# Antibody edits against a helical site on a PE family protein

A lone histidine stood out among the small hydrophobic and charged side chains of this mostly helical site. The target was a PE family protein from Amycolatopsis sacchari, possibly a single domain, and the binder was an antibody Fv. Every structure and binding outcome here was computed, and none was measured.

Target sequence: MSDTAEYYTKLRDRAAKLAQSLDDAVVALAVTHIDVEEIGKGDIGDEAEMSETSLEDLRRCVANAAFHVRMAEQINNSYLRDLSGYLENLGLDVTRASSGRAG

Starting design: VH: EVQLVESGGALVQPGRSLRLSCAASGFTFGDRAEHWVRQAPGKGLEWVSGIRVVTGETGYADSVKGRFTISRDNAKNSLYLQVNSLRAEDTALYYCVKENSPTLDPGGGVGYNTYWGQGTLVTVSS VL: DIVMTQFPLSLPVTPGEPASISCRSSQSFLYNKVYALLDWYLQKPGQSPQLLIYLISVRASGVPDRFSGSGSGTDFTLKISRVEAEDVGVYYCMQSSEGLTFGQGTRLEIK

Co-folded model of the target and the binder:
């Protein structure tokens, strides 16, 4: 493998790890959004309070974070596709190991 | 609108091979993963294999590991399943499944869906 | 391996009445050690499966609000507040936290 090909392989592998981290973040933010919605609907009880203003701020913060994570995901996915295409044109297509489990 | 069309199913004898294809058309907002899910006649759904669109990471059910291979052709926006050493228990309708990444709109809720084709039938019979 | 078990397997209902379907996993399944990714699907007669509920409780686009999901740990429930004739079909739970695993299905029929 040439030094140039090795360099682009490293970049592709780092972009793939970032892609997984961003997907994990999107899932976490979606779950947090659901948690916030449940808090706003639930009987919070007399002793444990969160104001409607605080819930609205948290909801907006989660939505804004999700928007920016999605933007980063889109940019990184495009970068990853470009890197993978370059390596495929060189005949260097490295398939990642299986991550799925049997159902 | 996303549409998925599977092909390549046939009636074959045990030990033979087939290549299943899935052509996707329409525009999707974000691609997360693509899967093959099968359904034996009169039975339930069984996940067979999946591939992460961006990273290319693959997964297989234990019942098909070593015999089936999932792959994508990015240029053709197509998904494939190479099914080798077919057995009677592989007889099923094979669905192509595409899932989007979850989205959160600033003023809205969570968006997520999966899209299924109509399936392609593989029958393994002596 | 995670096994998803549904009950009942057959559920005859009178239109307008509520229905409840349970899904139980053989063990806890947590994505990133925190999140149970549990979905519900409906397969109407002669059709491909369609997503009803994802992330335990979130309705997919176009799904009527008479459908609701809940649960935690290993026990999950799909409820239909008032069954309609169009709800006939087979309901599957599915976990996607650790691989993908479907339940065996619950056939909902009109009495």
């Amino acid at each position: 493998m040439s030094d140039t090909a090795e360099y682009y392989t490293k970049l592709r592998d780092r972009a793939a790890k970032l892609a997984q981290s961003l997907d994990d973040a999107v899932v976490a933010l979606a779950v947090t959004h659901i948690d916030v919605e449940e808090i706003g609907k639930g009987d919070i009880g007399d002793e444990a309070e969160m104001s409607e203003t605080s819930l609205e701020d948290l909801r907006r913060c989660v939505a804004n974070a999700a928007f920016h994570v999605r933007m980063a995901e889109q940019i990184n996915n495009s970068y990853l596709r470009d890197l993978s295409g370059y390596l495929e044109n060189l005949g260097l297509d490295v398939t990642r190991a299986s991550s799925g489990r049997a159902g | 609108e996303v549409q998925l069309v599977e092909s390549g199913g046939a009636l074959v004898q045990p030990g033979r091979s087939l290549r299943l294809s899935c052509a996707a058309s329409g525009f999707t907002f974000g691609d997360r993963a693509e899967h093959w899910v099968r359904q034996a006649p009169g039975k339930g759904l069984e996940w067979v294999s999946g591939i992460r669109v961006v990273t290319g990471e693959t997964g297989y059910a234990d019942s098909v590991k070593g015999r089936f291979t999932i792959s994508r052709d990015n240029a053709k926006n197509s998904l494939y399943l190479q099914v080798n050493s077919l057995r009677a228990e592989d007889t099923a309708l094979y669905y192509c499944v595409k899932e989007n990444s979850p989205t959160l709109d600033p003023g809205g809720g969570v968006g997520y869906n999966t899209y299924w084709g109509q399936g392609t039938l593989v029958t393994v019979s002596s | 391996d995670i096994v998803m078990t549904q009950f009942p397997l057959s559920l005859p209902v009178t239109p307008g009445e509520p229905a409840s379907i349970s899904c139980r996993s053989s063990q806890s399944f947590l994505y990133n050690k925190v999140y149970a990714l549990l979905d519900w699907y409906l397969q109407k007669p002669g059709q491909s499966p369609q997503l009803l509920i994802y992330l335990i409780s979130v309705r997919a686009s176009g799904v009527p609000d008479r459908f609701s999901g809940s649960g935690s740990g290993t026990d999950f429930t799909l409820k239909i507040s008032r069954v309609e004739a169009e709800d006939v079909g087979v309901y599957y739970c599915m976990q996607s936290s650790e691989g993908l695993t479907f339940g065996q299905g619950t056939r909902l029929e009109i009495k």

Numbering runs sequentially along each chain. Each mutant was built on the best design so far, called the incumbent, and compared with it.

## Heavy-chain Arg101 and Glu103, light-chain Arg35

The binder with arginine in place of heavy-chain Ser101, glutamate in place of heavy-chain Thr103 and arginine in place of light-chain Tyr35 was predicted to outbind the starting design.

In CDR-H3, where serine had only grazed the target, Arg101 formed salt bridges with target Asp23 and Glu73 and lay against Val26 and Val27. Glu103 kept threonine's packing on target Arg70 and added a salt bridge to it. In CDR-L1, Arg35 gave up target Ala28, kept Val31 and paired with Asp35. Charge matching probably helped, although the pose shifted and no edit was isolated. This mutant became the incumbent.

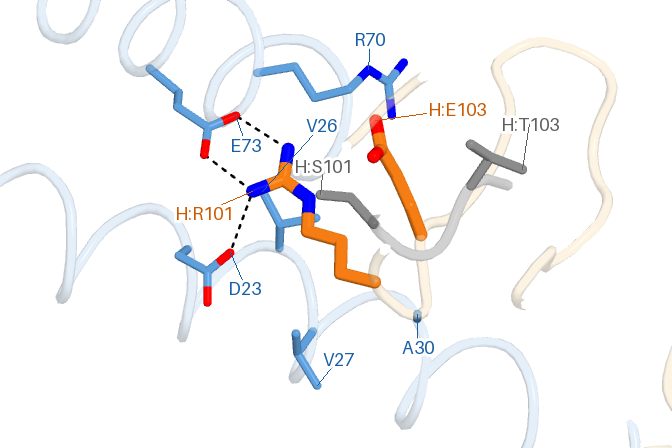
Heavy-chain Arg101 and Glu103 near target Asp23, Arg70 and Glu73, with old side chains in gray overlaid on the new pose, new ones in orange and the target in blue. These views use one predicted model apiece and draw its polar contacts as dashes; the text goes by what most predictions agree on, which may be fewer bonds.

## Heavy-chain Asn32 and Trp104

The mutant with asparagine in place of heavy-chain Arg32 and tryptophan in place of heavy-chain Leu104 was judged far worse in predicted binding.

No reliable pose emerged. Arg32 had paired with target Asp23, while Leu104 had nestled among target His33, Val62, Ala63 and Ala66. Lost charge, excess bulk or both could have been responsible.

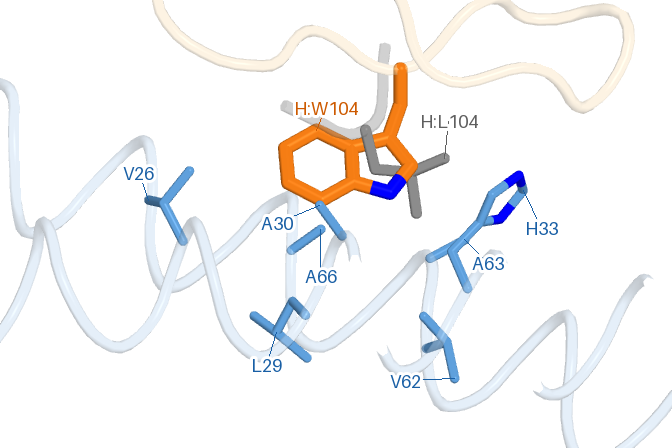
Tryptophan in place of heavy-chain Leu104, near target His33, Val62 and Ala66.

## Heavy-chain Tyr104, light-chain Ala58

Tyrosine in place of heavy-chain Leu104, with alanine in place of light-chain Val58, weakened the modelled association.

The pose moved. Tyr104 hydrogen-bonded to the backbone of target Val26 and touched Leu29, Ala30 and Ala66, but lost leucine's hold on His33, Val62 and Ala63. Ala58, like valine, rested on target Ile34. The ring may have suited the recess between helices less well than leucine.

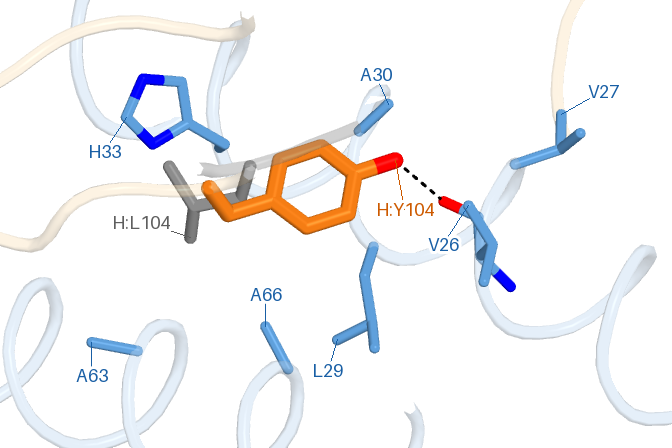
Tyrosine in place of heavy-chain Leu104, near target Val26, Leu29, Ala30 and Ala66.

## Heavy-chain Ser104, light-chain Tyr57

Predicted binding with serine in place of heavy-chain Leu104 and tyrosine in place of light-chain Ser57 trailed far behind the incumbent's.

The complex could not be modelled with confidence. Ser57 had only brushed target Glu38, whereas Leu104 had been well packed. With both larger and smaller replacements faring poorly, a medium aliphatic side chain seemed best at 104, though every test included another edit.

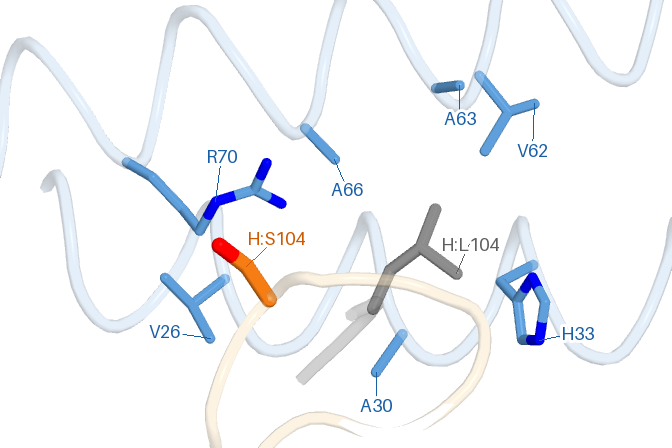
Serine in place of heavy-chain Leu104, near target His33, Val62 and Ala66.

## Heavy-chain Tyr101 and Ala108

Tyrosine in place of heavy-chain Arg101, with alanine in place of heavy-chain Gly108, was predicted to reduce affinity sharply.

Again there was no dependable pose. Tyrosine could not reproduce arginine's salt bridges to target Asp23 and Glu73. Gly108 had made a backbone hydrogen bond to target His33, and a methyl group may have disturbed that part of the loop.

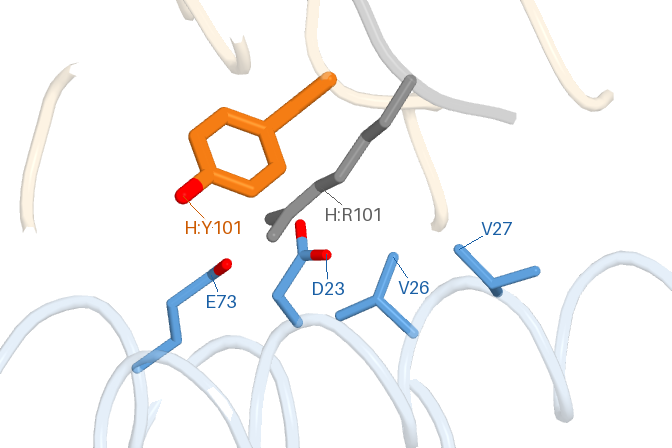
Tyrosine in place of heavy-chain Arg101, near target Asp23 and Glu73.

## Heavy-chain Ile58 and Thr108, light-chain Tyr35

The binder with isoleucine in place of heavy-chain Thr58, threonine in place of heavy-chain Gly108 and tyrosine in place of light-chain Arg35 underperformed the incumbent in the predictions.

In a shifted pose, position 58 lost its backbone hydrogen bond to target Gly100, and position 108 lost its bond to His33. Tyr35 regained target Ala28 but surrendered the Asp35 salt bridge. Any of these losses could have contributed.

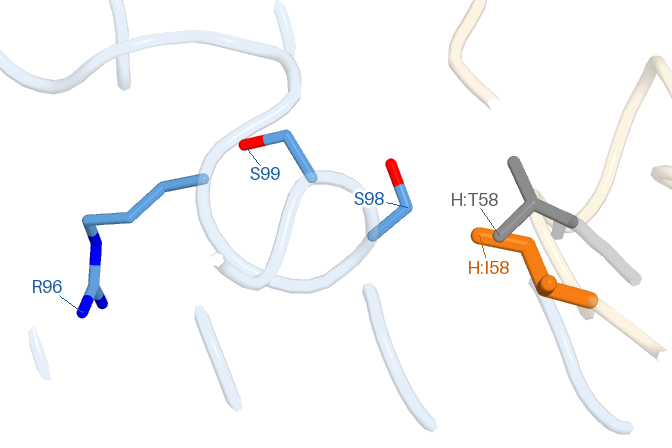
Isoleucine in place of heavy-chain Thr58, near target Arg96, Ser98 and Ser99.

## Light-chain Ile35 and Asp98

The mutant with isoleucine in place of light-chain Arg35 and aspartate in place of light-chain Glu98 was judged about equivalent in computed binding.

Ile35 traded the salt bridge with target Asp35 for packing across Val27, Ala28 and Val31, which may have compensated. Asp98 only skimmed target Arg101, where glutamate had made no lasting contact. The incumbent stayed.

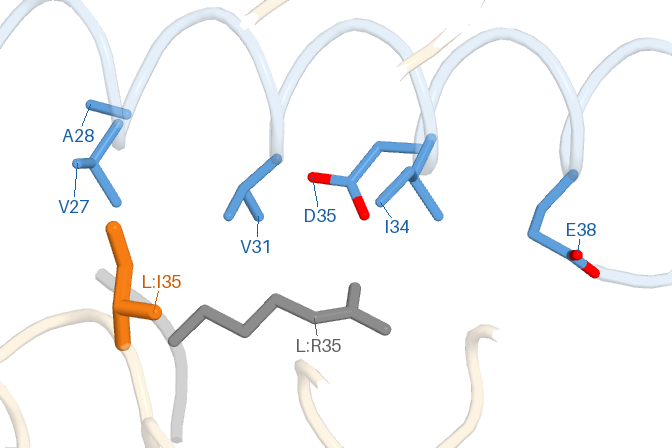
Isoleucine in place of light-chain Arg35, near target Val27, Ala28, Val31 and Asp35.

## Heavy-chain Ile54, light-chain Gly32 and His55

Isoleucine in place of heavy-chain Val54, glycine in place of light-chain Asn32 and histidine in place of light-chain Leu55 left the predicted association essentially unaltered.

As the pose shifted, position 54 moved from target Asn77 to Asp23, and position 32 lost a faint touch on Asp24. His55 kept target Val31, added Ile34 and hydrogen-bonded to Asp35. Heavy-chain Glu103 lost its salt bridge while heavy-chain Arg52 gained one with target Asp24. Gains and losses apparently balanced, and the edits were dropped.

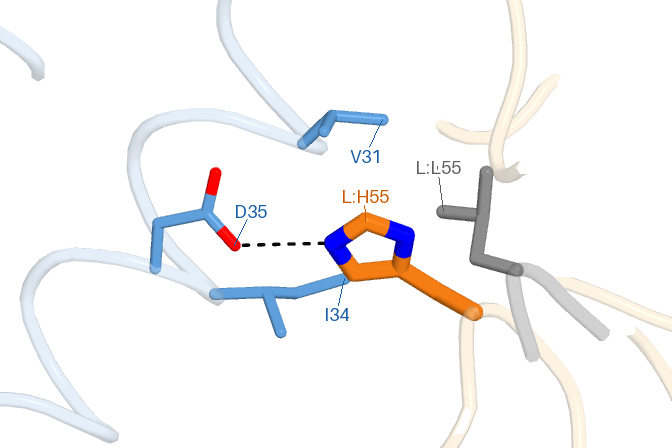
Histidine in place of light-chain Leu55, near target Val31, Ile34 and Asp35.

## Light-chain Val56 and Tyr99

Predicted binding with valine in place of light-chain Ile56 and tyrosine in place of light-chain Gly99 surpassed the incumbent's.

Neither position touched the target consistently before or after, so direct contacts did not explain the gain. Elsewhere, light-chain Tyr31 moved from target Asp24 to Val31, and light-chain Asn32 gained a hydrogen bond to Asp35. Both edits were carried forward.

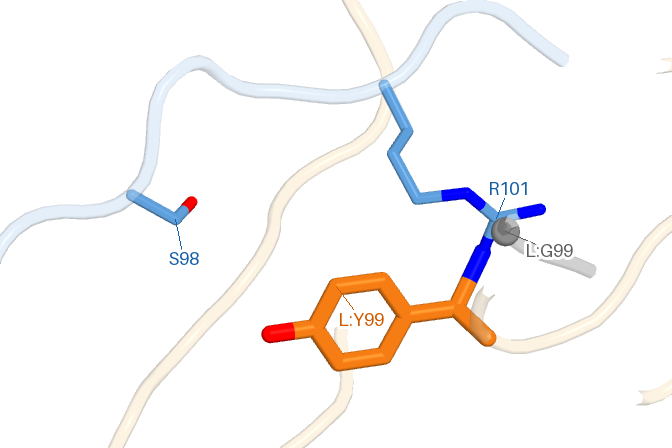
Tyrosine in place of light-chain Gly99, near target Ser98 and Arg101, with the old binder overlaid on the new pose.

## Heavy-chain Gln99, light-chain Arg34

Glutamine in place of heavy-chain Glu99, with arginine in place of light-chain Val34, was predicted to enhance affinity.

Arg34 reached Ile44 in a target loop, whereas valine had made no stable contact. Position 99 stayed off the target, but heavy-chain Pro102 gained packing on Val27. Both edits also made the binder more positive, which plausibly suited this acidic surface. This mutant became the incumbent.

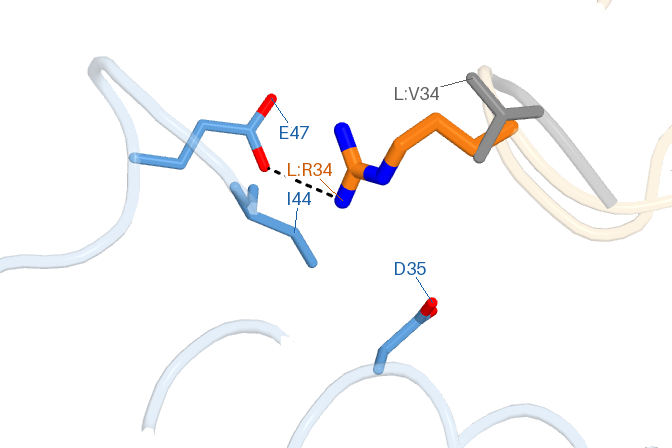
Arginine in place of light-chain Val34, near target Asp35, Ile44 and Glu47.

## Heavy-chain Tyr51 and Pro101

The binder with tyrosine in place of heavy-chain Ile51 and proline in place of heavy-chain Arg101 was expected to underperform the incumbent.

Position 51 remained out of contact. Pro101 retained only target Val27, losing the salt bridges to Asp23 and Glu73, and heavy-chain Gly108 let go of His33. The missing charge was a likely cause, perhaps compounded by proline's rigid backbone.

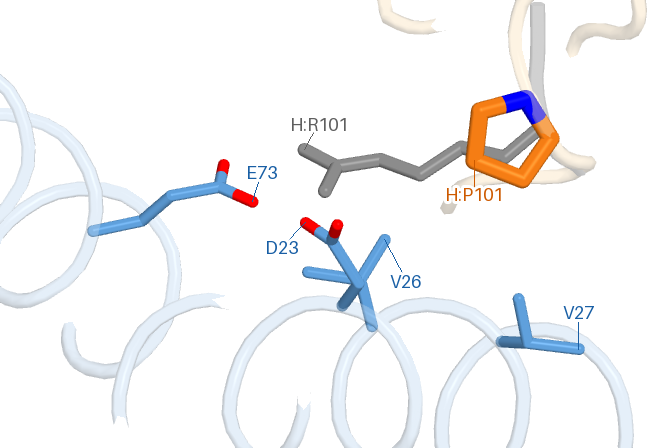
Proline in place of heavy-chain Arg101, near target Asp23, Val27 and Glu73.

## Heavy-chain Thr52, light-chain Asn35

The mutant with threonine in place of heavy-chain Arg52 and asparagine in place of light-chain Arg35 was judged worse in modelled binding.

Position 52 lost only marginal contact with target Gln20 and Asp23. Asn35 kept target Val31 but lost salt bridges to Asp35 and Glu38, without the broader packing isoleucine had offered. The pose also shifted, and light-chain Arg34 left target Ile44.

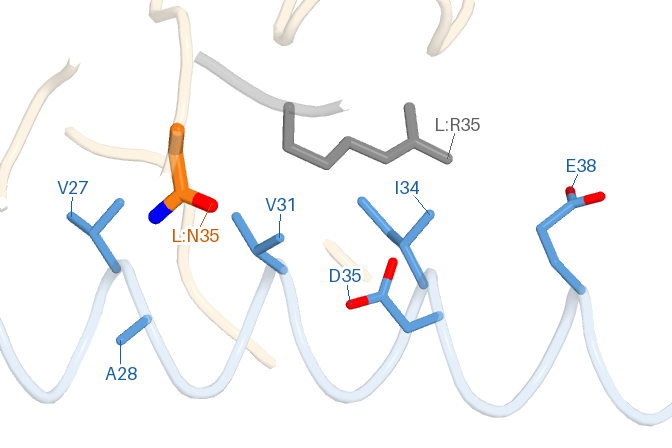
Asparagine in place of light-chain Arg35, near target Val31, Asp35 and Glu38.

## Light-chain Asp32 and Ile37

Aspartate in place of light-chain Asn32, with isoleucine in place of light-chain Leu37, weakened the computed association.

Asn32 had hydrogen-bonded to target Asp35, but aspartate made no lasting contact, possibly because like charges repel. Position 37 grazed target Val27 either way.

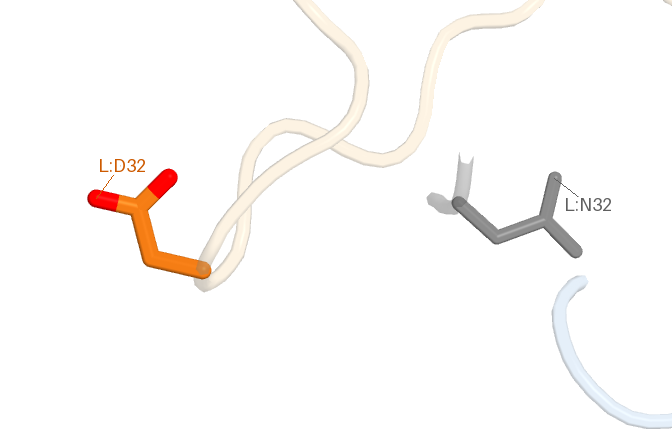
Aspartate in place of light-chain Asn32, with the old binder overlaid on the new pose and no target residue near enough to draw.

## Heavy-chain Val102 and His110

Predicted binding with valine in place of heavy-chain Pro102 and histidine in place of heavy-chain Val110 trailed the incumbent's.

Val102 only brushed target Val27, against which proline had packed. His110 kept target Ile34 but lost Ala30 and His33, and heavy-chain Leu104 slipped off Val62 and Ala66. The hydrophobic fit of CDR-H3 appeared to have loosened.

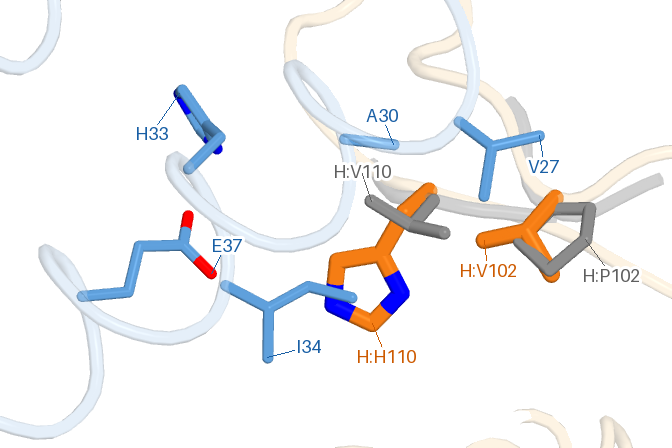
Heavy-chain Val102 and His110 near target Val27, Ala30, His33 and Ile34.

## Heavy-chain Asp57 and Glu105

Aspartate in place of heavy-chain Glu57, with glutamate in place of heavy-chain Asp105, was predicted to be roughly neutral for affinity.

Both edits preserved charge at the periphery. Position 57 still skimmed target Arg96, while position 105 lost a glancing contact with Arg70. New contacts elsewhere with target Arg101 may have offset the loss of heavy-chain Gly108's bond to His33. The incumbent stayed.

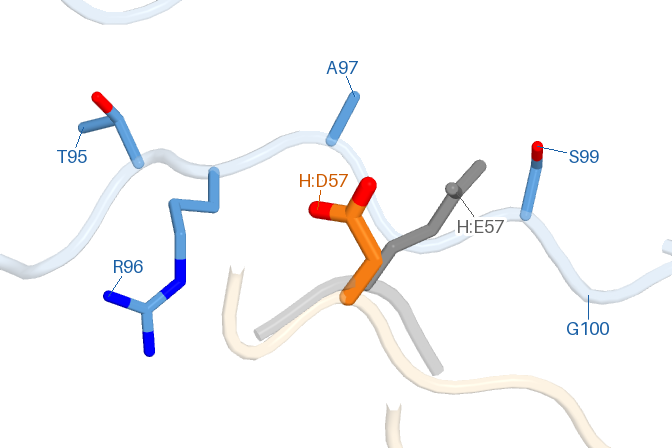
Aspartate in place of heavy-chain Glu57, near target Thr95, Arg96 and Ala97.

## Heavy-chain Ser101, light-chain Tyr37

The binder with serine in place of heavy-chain Arg101 and tyrosine in place of light-chain Leu37 fell below the incumbent in predicted binding.

Ser101 hydrogen-bonded to target Asp23 but lost arginine's salt bridges and packing, while heavy-chain Glu103 now lay close to the like-charged target Glu73. Tyr37 packed more fully than leucine on target Val27, apparently without making up the difference.

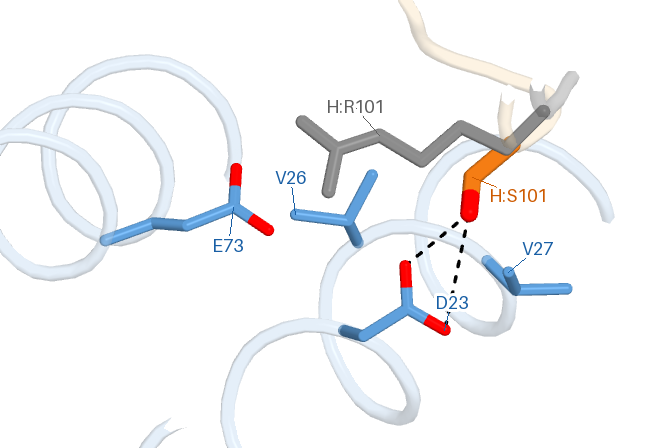
Serine in place of heavy-chain Arg101, near target Asp23 and Glu73.

## The final design

The best design carried heavy-chain Gln99, Arg101 and Glu103 with light-chain Arg34, Arg35, Val56 and Tyr99. It was predicted to bind far better than the start, with moderate confidence in the modelled interface.

Final design: VH: EVQLVESGGALVQPGRSLRLSCAASGFTFGDRAEHWVRQAPGKGLEWVSGIRVVTGETGYADSVKGRFTISRDNAKNSLYLQVNSLRAEDTALYYCVKQNRPELDPGGGVGYNTYWGQGTLVTVSS VL: DIVMTQFPLSLPVTPGEPASISCRSSQSFLYNKRRALLDWYLQKPGQSPQLLIYLVSVRASGVPDRFSGSGSGTDFTLKISRVEAEDVGVYYCMQSSEYLTFGQGTRLEIK

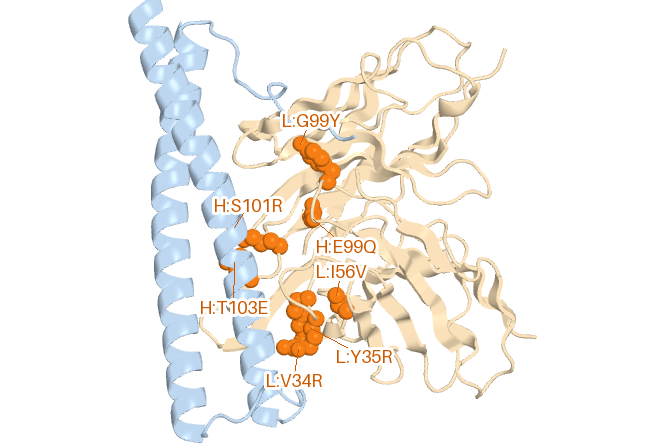
The final complex, with the target in pale blue, the binder in pale orange and side chains that differ from the start as orange spheres.

## What the target asked of a binder

The predictions favored a hydrophobic center flanked by complementary charges, although the edits always came in groups and individual roles remained inferences. Heavy-chain Arg101 spanned target Asp23 and Glu73, and every mutant that replaced it fared worse. Heavy-chain Arg32 also engaged Asp23. Heavy-chain Glu103 paired with target Arg70, though that bridge seemed replaceable.

In the center, the models preferred heavy-chain Leu104 against target His33, Val62 and Ala66, with compact Pro102, Gly108 and Val110 nearby. Light-chain position 35 accepted arginine for target Asp35 and Glu38, or isoleucine for the neighboring hydrophobic patch. Light-chain Arg34 extended the interface to target Ile44.

The predictions argued against aromatic or small polar residues at heavy-chain 104, added bulk at heavy-chain 108, uncharged residues at heavy-chain 101, and an acidic side chain at light-chain 32 facing target Asp35.